The target is a Tox-MPTase4 domain-containing protein from Flavobacteriales.

Target sequence: MLLPKNSTEIVAFHKLAHVKHWKSIGKEAYKNISKLDREMNVWEQIFKNRDRWTKAELEDALRYINDIRTNPKYGFNELPLDIKL

Starting binder, an 84-residue minibinder: MDDDDEVEEAAVFVISYLVKNERGKRPIDPEELYQLLKRRFSEEVLERLLEVLEANDDPDDPEGLRAFIRIMREDVERRKARAQ

Predicted starting complex, target first:
């Protein structure tokens, strides 16, 4: 997630979303899922609440998850999400 | 309140502090933040919060948050060393 200077509301939401995901599935399950799984869950929470965010914020969040999905350095080898904002 | 709910509450506390300081244009004081958390939340709750934060560490996060996480980690390590 790109931060212009300091934490913003969507970045704060992103961090809290990780904690909510951990809480919802429990610590043992959370240990056994991938970085992609964790970040996909956060993307889903951001998108579910998409009316809170500007188009630019949603585009940044989409770029973030698509980098994780597609960039060879992560090794997940997924296609980018086909979502129009 | 179970431990998982309390971990979420601690996360909300941290995030609220960061947002408030950003809006007030004040530097984040990571040591102050950690001391405030220790007054309100148990050692076990804070260790669990640390696990979630470290699992999702991002080098692009604000330096204040990253410094705060380092302070938490160092304190956990000190406590474990004393327990031996």
């Amino acid at each position: 997630m790109l931060l212009p200077k300091n934490s913003t509301e969507i970045v704060a939401f992103h961090k809290l979303a990780h904690v909510k995901h951990w809480k919802s599935i429990g610590k043992e399950a959370y240990k056994n899922i991938s970085k992609l799984d964790r970040e996909m869950n956060v993307w889903e929470q951001i998108f579910k609440n998409r009316d809170r965010w500007t188009k630019a914020e949603l585009e940044d969040a989409l770029r973030y998850i698509n980098d994780i999905r597609t960039n060879p350095k992560y090794g997940f080898n997924e296609l980018p999400l086909d979502i129009k904002l | 309140m179970d431990d998982d709910d309390e971990v979420e509450e601690a996360a909300v506390f941290v995030i609220s502090y960061l947002v408030k300081n950003e809006r007030g244009k004040r530097p984040i004081d990571p040591e102050e933040l950690y001391q405030l958390l220790k007054r309100r939340f148990s050692e076990e709750v804070l260790e669990r919060l640390l696990e979630v934060l470290e699992a999702n560490d991002d080098p692009d996060d604000p330096e204040g948050l990253r410094a705060f996480i380092r302070i938490m980690r160092e304190d956990v390590e000190r406590r474990k060393a004393r327990a031996q």

All structures and binding outcomes here are computed predictions, and none has been checked by experiment.

The starting binder serves as the template until a variant improves on it. What happens with phenylalanine in place of its Leu18, a first-helix residue with no steady target contact?

Predicted affinity is about unchanged, so the template stays. The ring finds no lasting partner either. Elsewhere, binder Val19 and Glu22 reach target Thr8 and binder Arg23 pairs with target Glu9, while binder Val52 loses target His18.

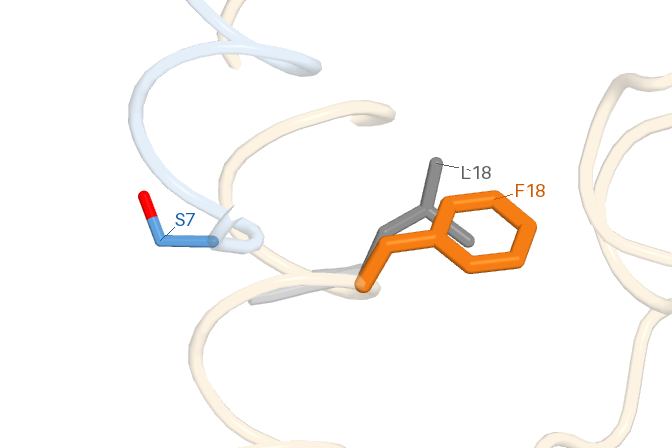
Phenylalanine in place of Leu18 beside target Ser7, with the old side chain gray, the new one orange and target residues blue. Each close-up shows one of several predicted models, with close polar atoms joined by dashes; the discussion ignores those that don't recur across predictions.

Binder Glu8, in the first helix, lies against target Lys20 and forms a salt bridge with Lys23. How does a variant fare with phenylalanine in place of Glu8 and valine in place of Leu18?

It is less likely to bind, by the model. Phe8 spreads over target Leu16, Val19, Lys20 and Lys23, and Val18 meets target Ala12. However, the Glu8 salt bridge is gone, as is binder Asn56's hydrogen bond to target His18. The added packing may not repay these polar losses, though the swaps cannot be judged separately.

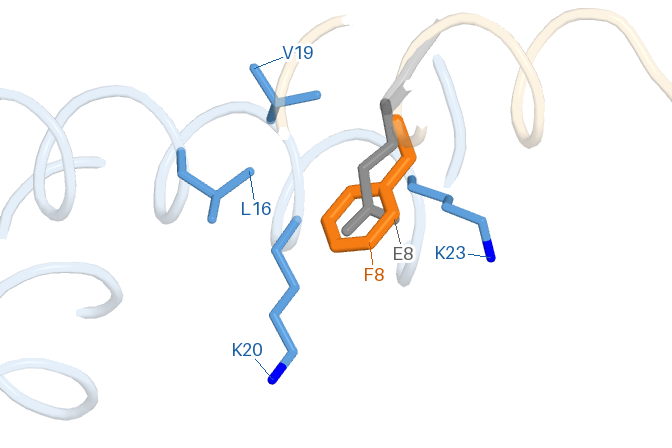
Phenylalanine in place of Glu8, with target Leu16, Val19, Lys20 and Lys23.

In the same helix, Asp5 also pairs with target Lys23, while Glu22 rests on target Asn6. What about tyrosine in place of Asp5 and histidine in place of Glu22?

The pair is predicted to weaken binding. Tyr5 leans on Lys23 without a salt bridge, and His22 shifts to target Thr8. Leaving the lysine with less polar support is a plausible cost, but either swap could be responsible.

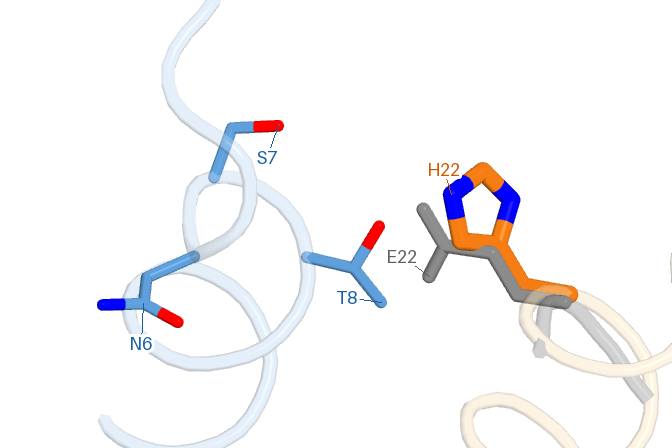
Histidine in place of Glu22, with target Asn6, Ser7 and Thr8.

Binder Val7 sits against target Trp22. What follows from proline in place of Val7, along with glutamate in place of Asp5, the partner of Lys23?

Predicted affinity decreases sharply, and the model cannot place the binder with confidence. Glutamate keeps the negative charge, whereas proline lacks the backbone NH that helical hydrogen bonding uses. Proline is thus the likelier culprit, although it is not tested alone.

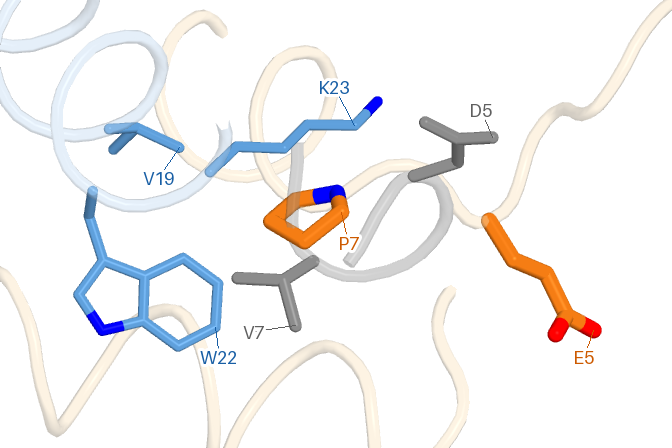
Proline in place of Val7 and glutamate in place of Asp5, with target Val19, Trp22 and Lys23.

Asp61, in a binder loop, forms a salt bridge with target Lys15, and first-helix Val19 has no steady contact. What do leucine in place of Asp61 and isoleucine in place of Val19 do?

Together they make binding less likely, by the model. Leu61 still lies against Lys15 but cannot balance its charge, and Ile19 only grazes target Thr8. The lost ion pair seems the more natural explanation.

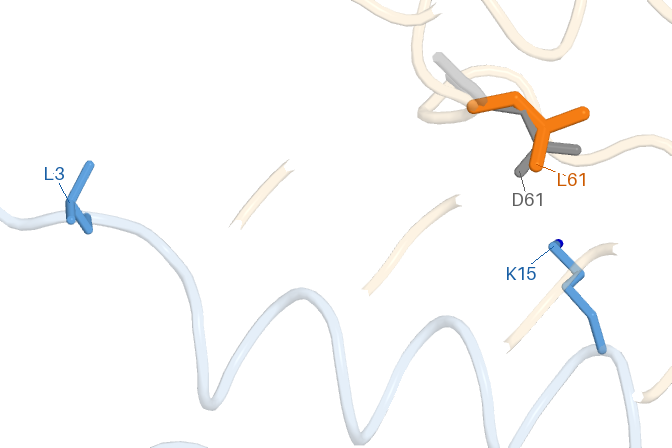
Leucine in place of Asp61, with target Leu3 and Lys15.

Near the binder's N-terminus, Asp4 touches target Trp22, and in the third helix Leu49 brushes target Val19. What is the effect of methionine in place of Asp4 and phenylalanine in place of Leu49?

A large decrease in predicted affinity follows, with no reliable bound arrangement to inspect. A rigid ring at 49 might disturb the packing of the binder's helices, but the cause remains unresolved.

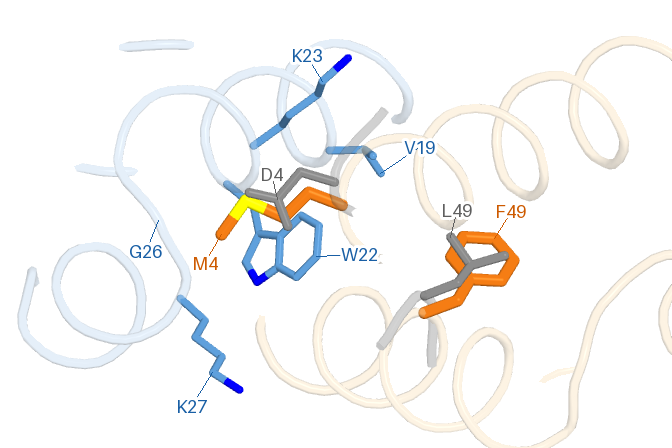
Methionine in place of Asp4 and phenylalanine in place of Leu49, with target Val19, Trp22, Lys23, Gly26 and Lys27.

Ala11, in the binder's first helix, nestles against target Val19. How does tyrosine in place of Ala11 affect the complex?

It is predicted to weaken binding greatly. Tyr11 contacts target Lys15, Leu16 and Val19 and hydrogen-bonds to the Lys15 backbone. Meanwhile, binder Val52 loses target His18, and binder Asn56 loses its hydrogen bond to target Arg38. The bulky ring probably acts as a wedge, gaining contacts of its own while unseating others.

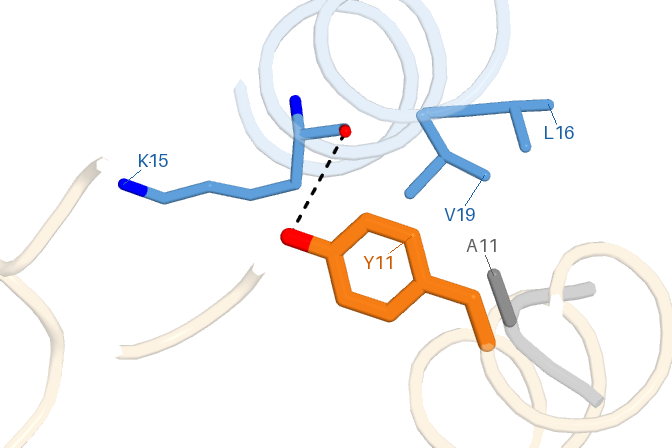
Tyrosine in place of Ala11, with target Lys15, Leu16 and Val19.

The binder's loop residue Asp60 only skims target Met1. What comes of tryptophan in place of Asp60, with leucine in place of Asp4, the neighbor of target Trp22?

Predicted affinity decreases. Trp60 reaches target Val11, His14 and Tyr64, and Leu4 covers Trp22 and Lys23. New salt bridges join binder Glu51 to target Lys27 and binder Asp58 to target Lys15. But Asp58 also nears the like-charged target Glu39, Asn56 loses its bond to Arg38, and Glu8 stops packing against Lys23. These disruptions may outweigh the gains.

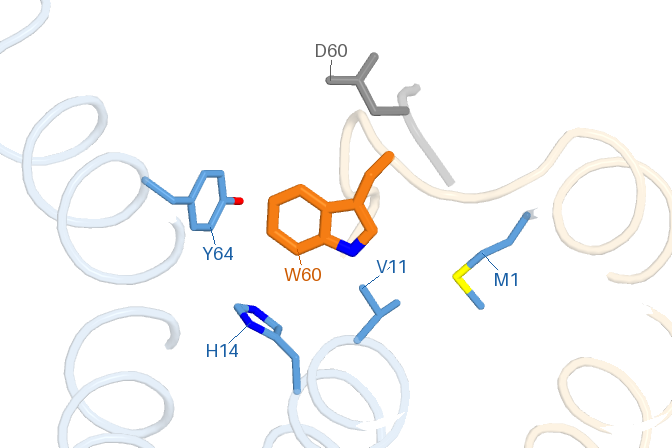
Tryptophan in place of Asp60, with target Met1, Val11, His14 and Tyr64.

What if the only swap is arginine in place of Glu8, the binder residue lying against target Lys20 and paired with Lys23?

This variant is far less likely to bind, by the model, which finds no trustworthy placement for it. Reversing the charge presumably turns attraction to the lysines into repulsion. Together with the phenylalanine variant, this suggests that position 8 needs its acid.

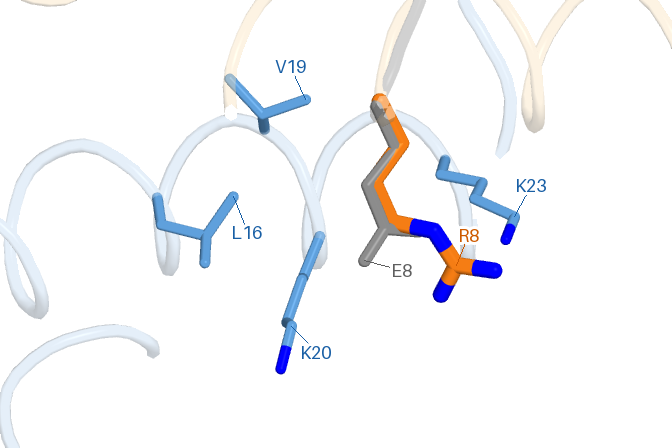
Arginine in place of Glu8, overlaid on the template's pose, with target Leu16, Val19, Lys20 and Lys23.

Arg48, in the binder's third helix, lies against target Trp22. What does asparagine in place of Arg48 do?

Predicted affinity increases greatly, and this variant becomes the template. Asn48 keeps the Trp22 contact and adds a hydrogen bond to target Lys27, which also forms a salt bridge with binder Glu51. Replacing a long, positive side chain with a short, neutral amide probably lets that lysine approach both partners.

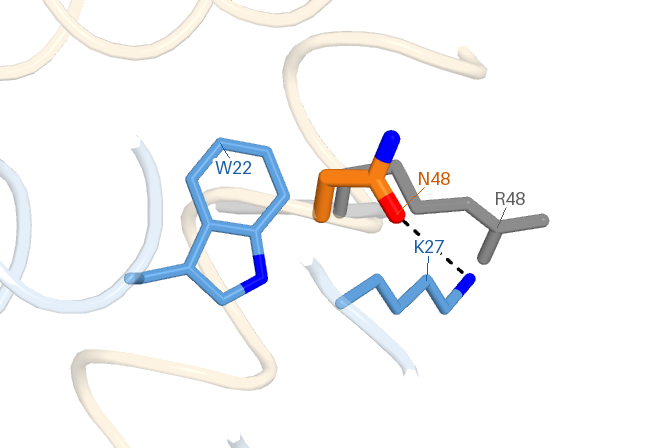
Asparagine in place of Arg48, with target Trp22 and Lys27.

Binder Glu51 now pairs with target Lys27, while loop residue Asn56 hydrogen-bonds to target His18, Tyr30 and Arg38. How do glutamine in place of Glu51 and aspartate in place of Asn56 compare?

They are predicted to weaken binding. Gln51 trades the salt bridge for hydrogen bonds to Trp22 and the Lys27 backbone. Asp56 keeps His18 and Tyr30 and forms a salt bridge with Arg38, but brings its charge close to target Glu39. The lost ion pair, the new repulsion or both could account for the decline.

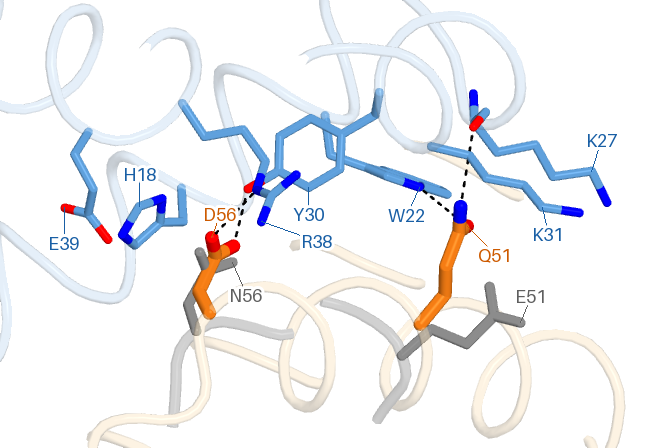
Aspartate in place of Asn56 and glutamine in place of Glu51, with target His18, Trp22, Lys27, Tyr30, Lys31, Arg38 and Glu39.

What about arginine in place of Leu49, the third-helix residue that just reaches target Val19?

Predicted affinity holds roughly level, and the template is kept. Arg49 makes equally slight contact, while binder Glu8 loses its packing against target Lys23. The position seems to contribute little directly, and its tolerance of arginine argues against size alone explaining the earlier result with phenylalanine.

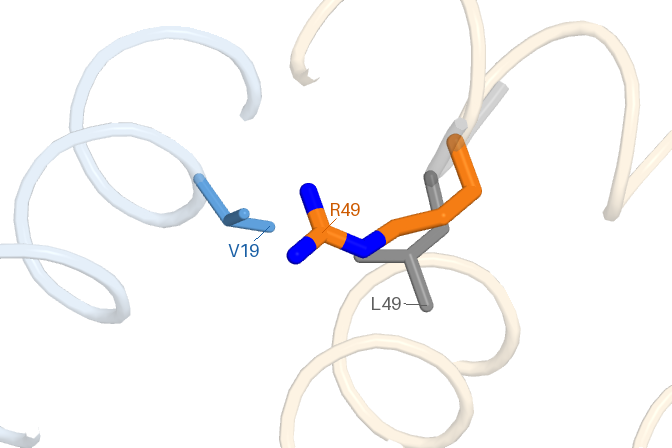
Arginine in place of Leu49, with target Val19.

Binder Asp5 still pairs with target Lys23, and binder Asp60 now has no steady contact. What happens with asparagine in place of each?

The variant is more likely to bind, by the model, and both swaps carry into the new template. Asn5 holds Lys23 through a hydrogen bond, Asn60 brushes target Met1 and Leu2, and binder Val52 gains target Tyr30. Position 5 apparently can manage without a charge. Trimming the binder's crowded negative charges may help, though these modest contact changes do not settle the reason.

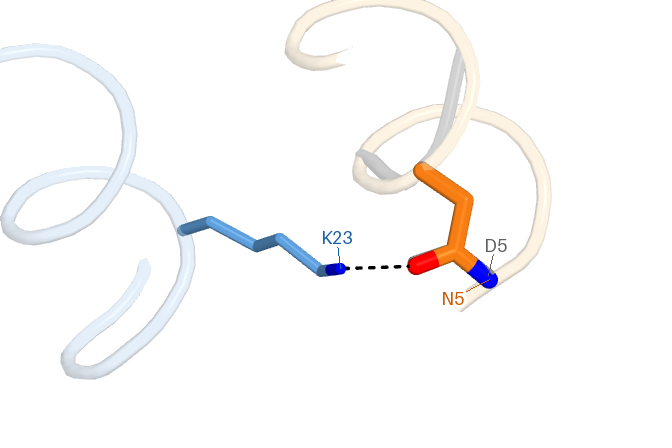
Asparagine in place of Asp5, with target Lys23.

Pro62, in the binder's loop, makes only glancing contact with target Leu2 and Val11. What does tryptophan in place of Pro62 change?

It is predicted to leave binding much as it was, and is not adopted. Trp62 settles against target Leu3, Thr8, Val11 and Ala12. However, binder Val12 loses target Leu16, Glu22 loses Thr8 and Val52 loses Tyr30, so the gains and losses may simply cancel.

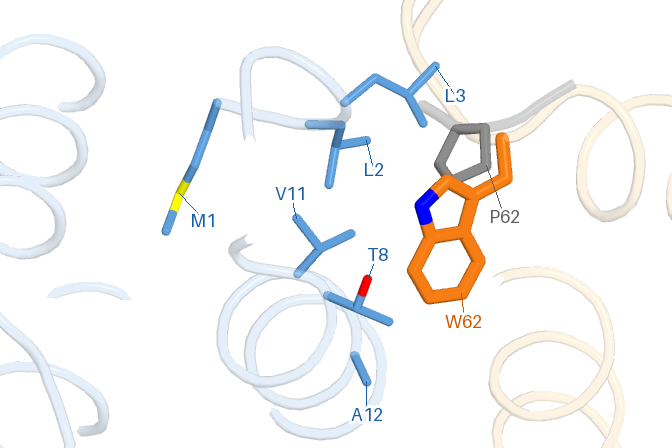
Tryptophan in place of Pro62, with target Met1, Leu2, Leu3, Thr8, Val11 and Ala12.

In that loop, Asp58 hydrogen-bonds to target Tyr64, while first-helix Asp4 still touches target Trp22. How does the binder fare with histidine in place of Asp58 and lysine in place of Asp4?

Predicted affinity increases, and the template takes on both swaps. His58 packs against target His14 and Tyr64, and Lys4 extends along Trp22 and Lys23. Binder Pro59 also meets Tyr64, and binder Asn60 hydrogen-bonds to the target's own Asp60. A ring among aromatic neighbors and a better-seated loop are plausible reasons, but neither swap can be credited alone.

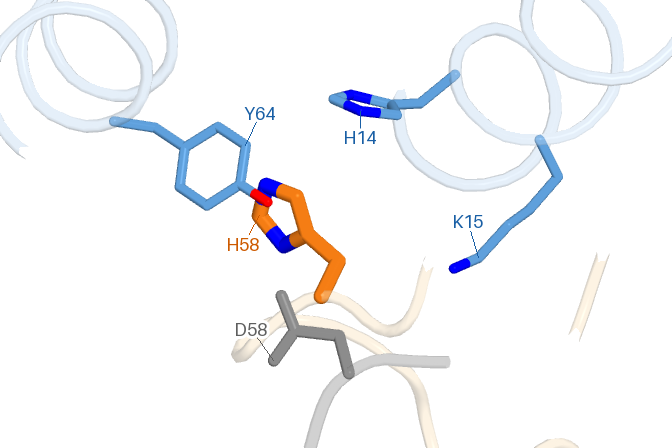
Histidine in place of Asp58, with target His14, Lys15 and Tyr64.

First-helix Ile15 rests on target Ala12, Lys15 and Leu16, and loop residue Asp57 grazes target Lys15, Lys35 and Tyr64. What results from leucine in place of Ile15 and proline in place of Asp57?

The variant is about as likely to bind, by the model, so the template stands. Leu15 keeps the same partners, Pro57 remains peripheral, and binder Leu53 gains target Lys15. Leucine seems to do isoleucine's job, and a loop often accepts proline more readily than a helix does.

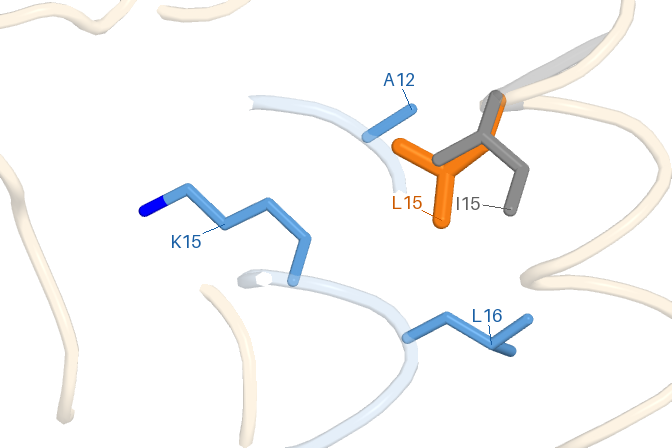
Leucine in place of Ile15, with target Ala12, Lys15 and Leu16.

Ala55, in the binder's third helix, hydrogen-bonds through its backbone to target Arg38. What is the effect of leucine in place of Ala55?

Predicted affinity barely moves, and the swap is not kept. Leu55 preserves the backbone bond, which needs no particular side chain, and adds packing against target Tyr30 and Arg38. The contacts do not reveal why this brings no benefit.

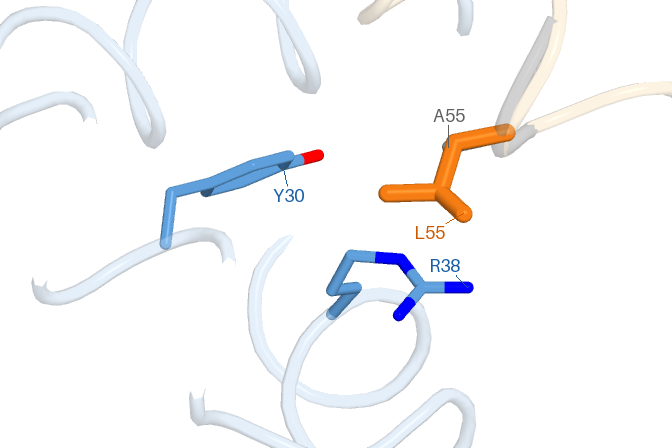
Leucine in place of Ala55, with target Tyr30 and Arg38.

The best design overall carries Lys4, Asn5, Asn48, His58 and Asn60. It has a confidently modelled interface and is far more likely than the starting binder to bind, by the model.

Final sequence: MDDKNEVEEAAVFVISYLVKNERGKRPIDPEELYQLLKRRFSEEVLENLLEVLEANDHPNDPEGLRAFIRIMREDVERRKARAQ

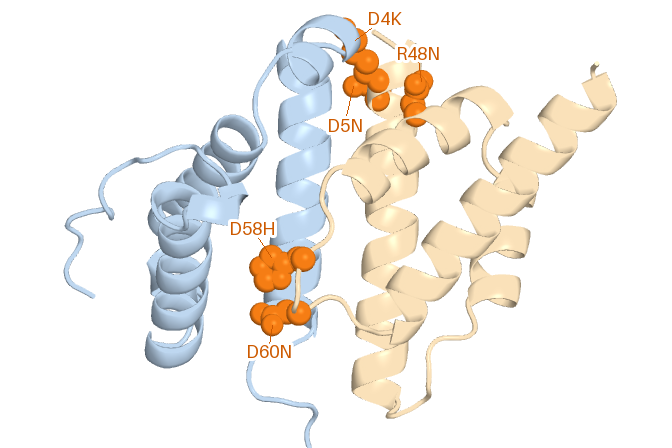
The whole final complex, with the target pale blue, the binder pale orange and side chains that differ from the start as orange spheres.

For this target, the predictions favor compact nonpolar side chains against the helix bearing Leu16, Val19 and Trp22. Binder Val7, Ala11, Val12, Ile15 and Val52 supply them, and position 11 appears to need a small one. The surrounding target lysines favor acidic or polar partners: Glu8 and Asn5 for Lys23, Glu51 and Asn48 for Lys27, and Asp61 for Lys15. Asparagine at 48 gives the clearest predicted gain from a single swap.

In the binder's loop, the predictions favor a neutral Asn56 bonded to target His18, Tyr30 and Arg38. His58 beside target His14 and Tyr64, Asn60 and first-helix Lys4 also belong to favored variants, though each arrives with another swap.

The predictions argue against positive charge at binder positions 8 and 48 and a bulky ring at 11. Less certainly, they disfavor proline at 7, acids close to target Glu39, and hydrophobic replacements for salt bridges. Extra packing is not expected to help when it displaces contacts the binder already has.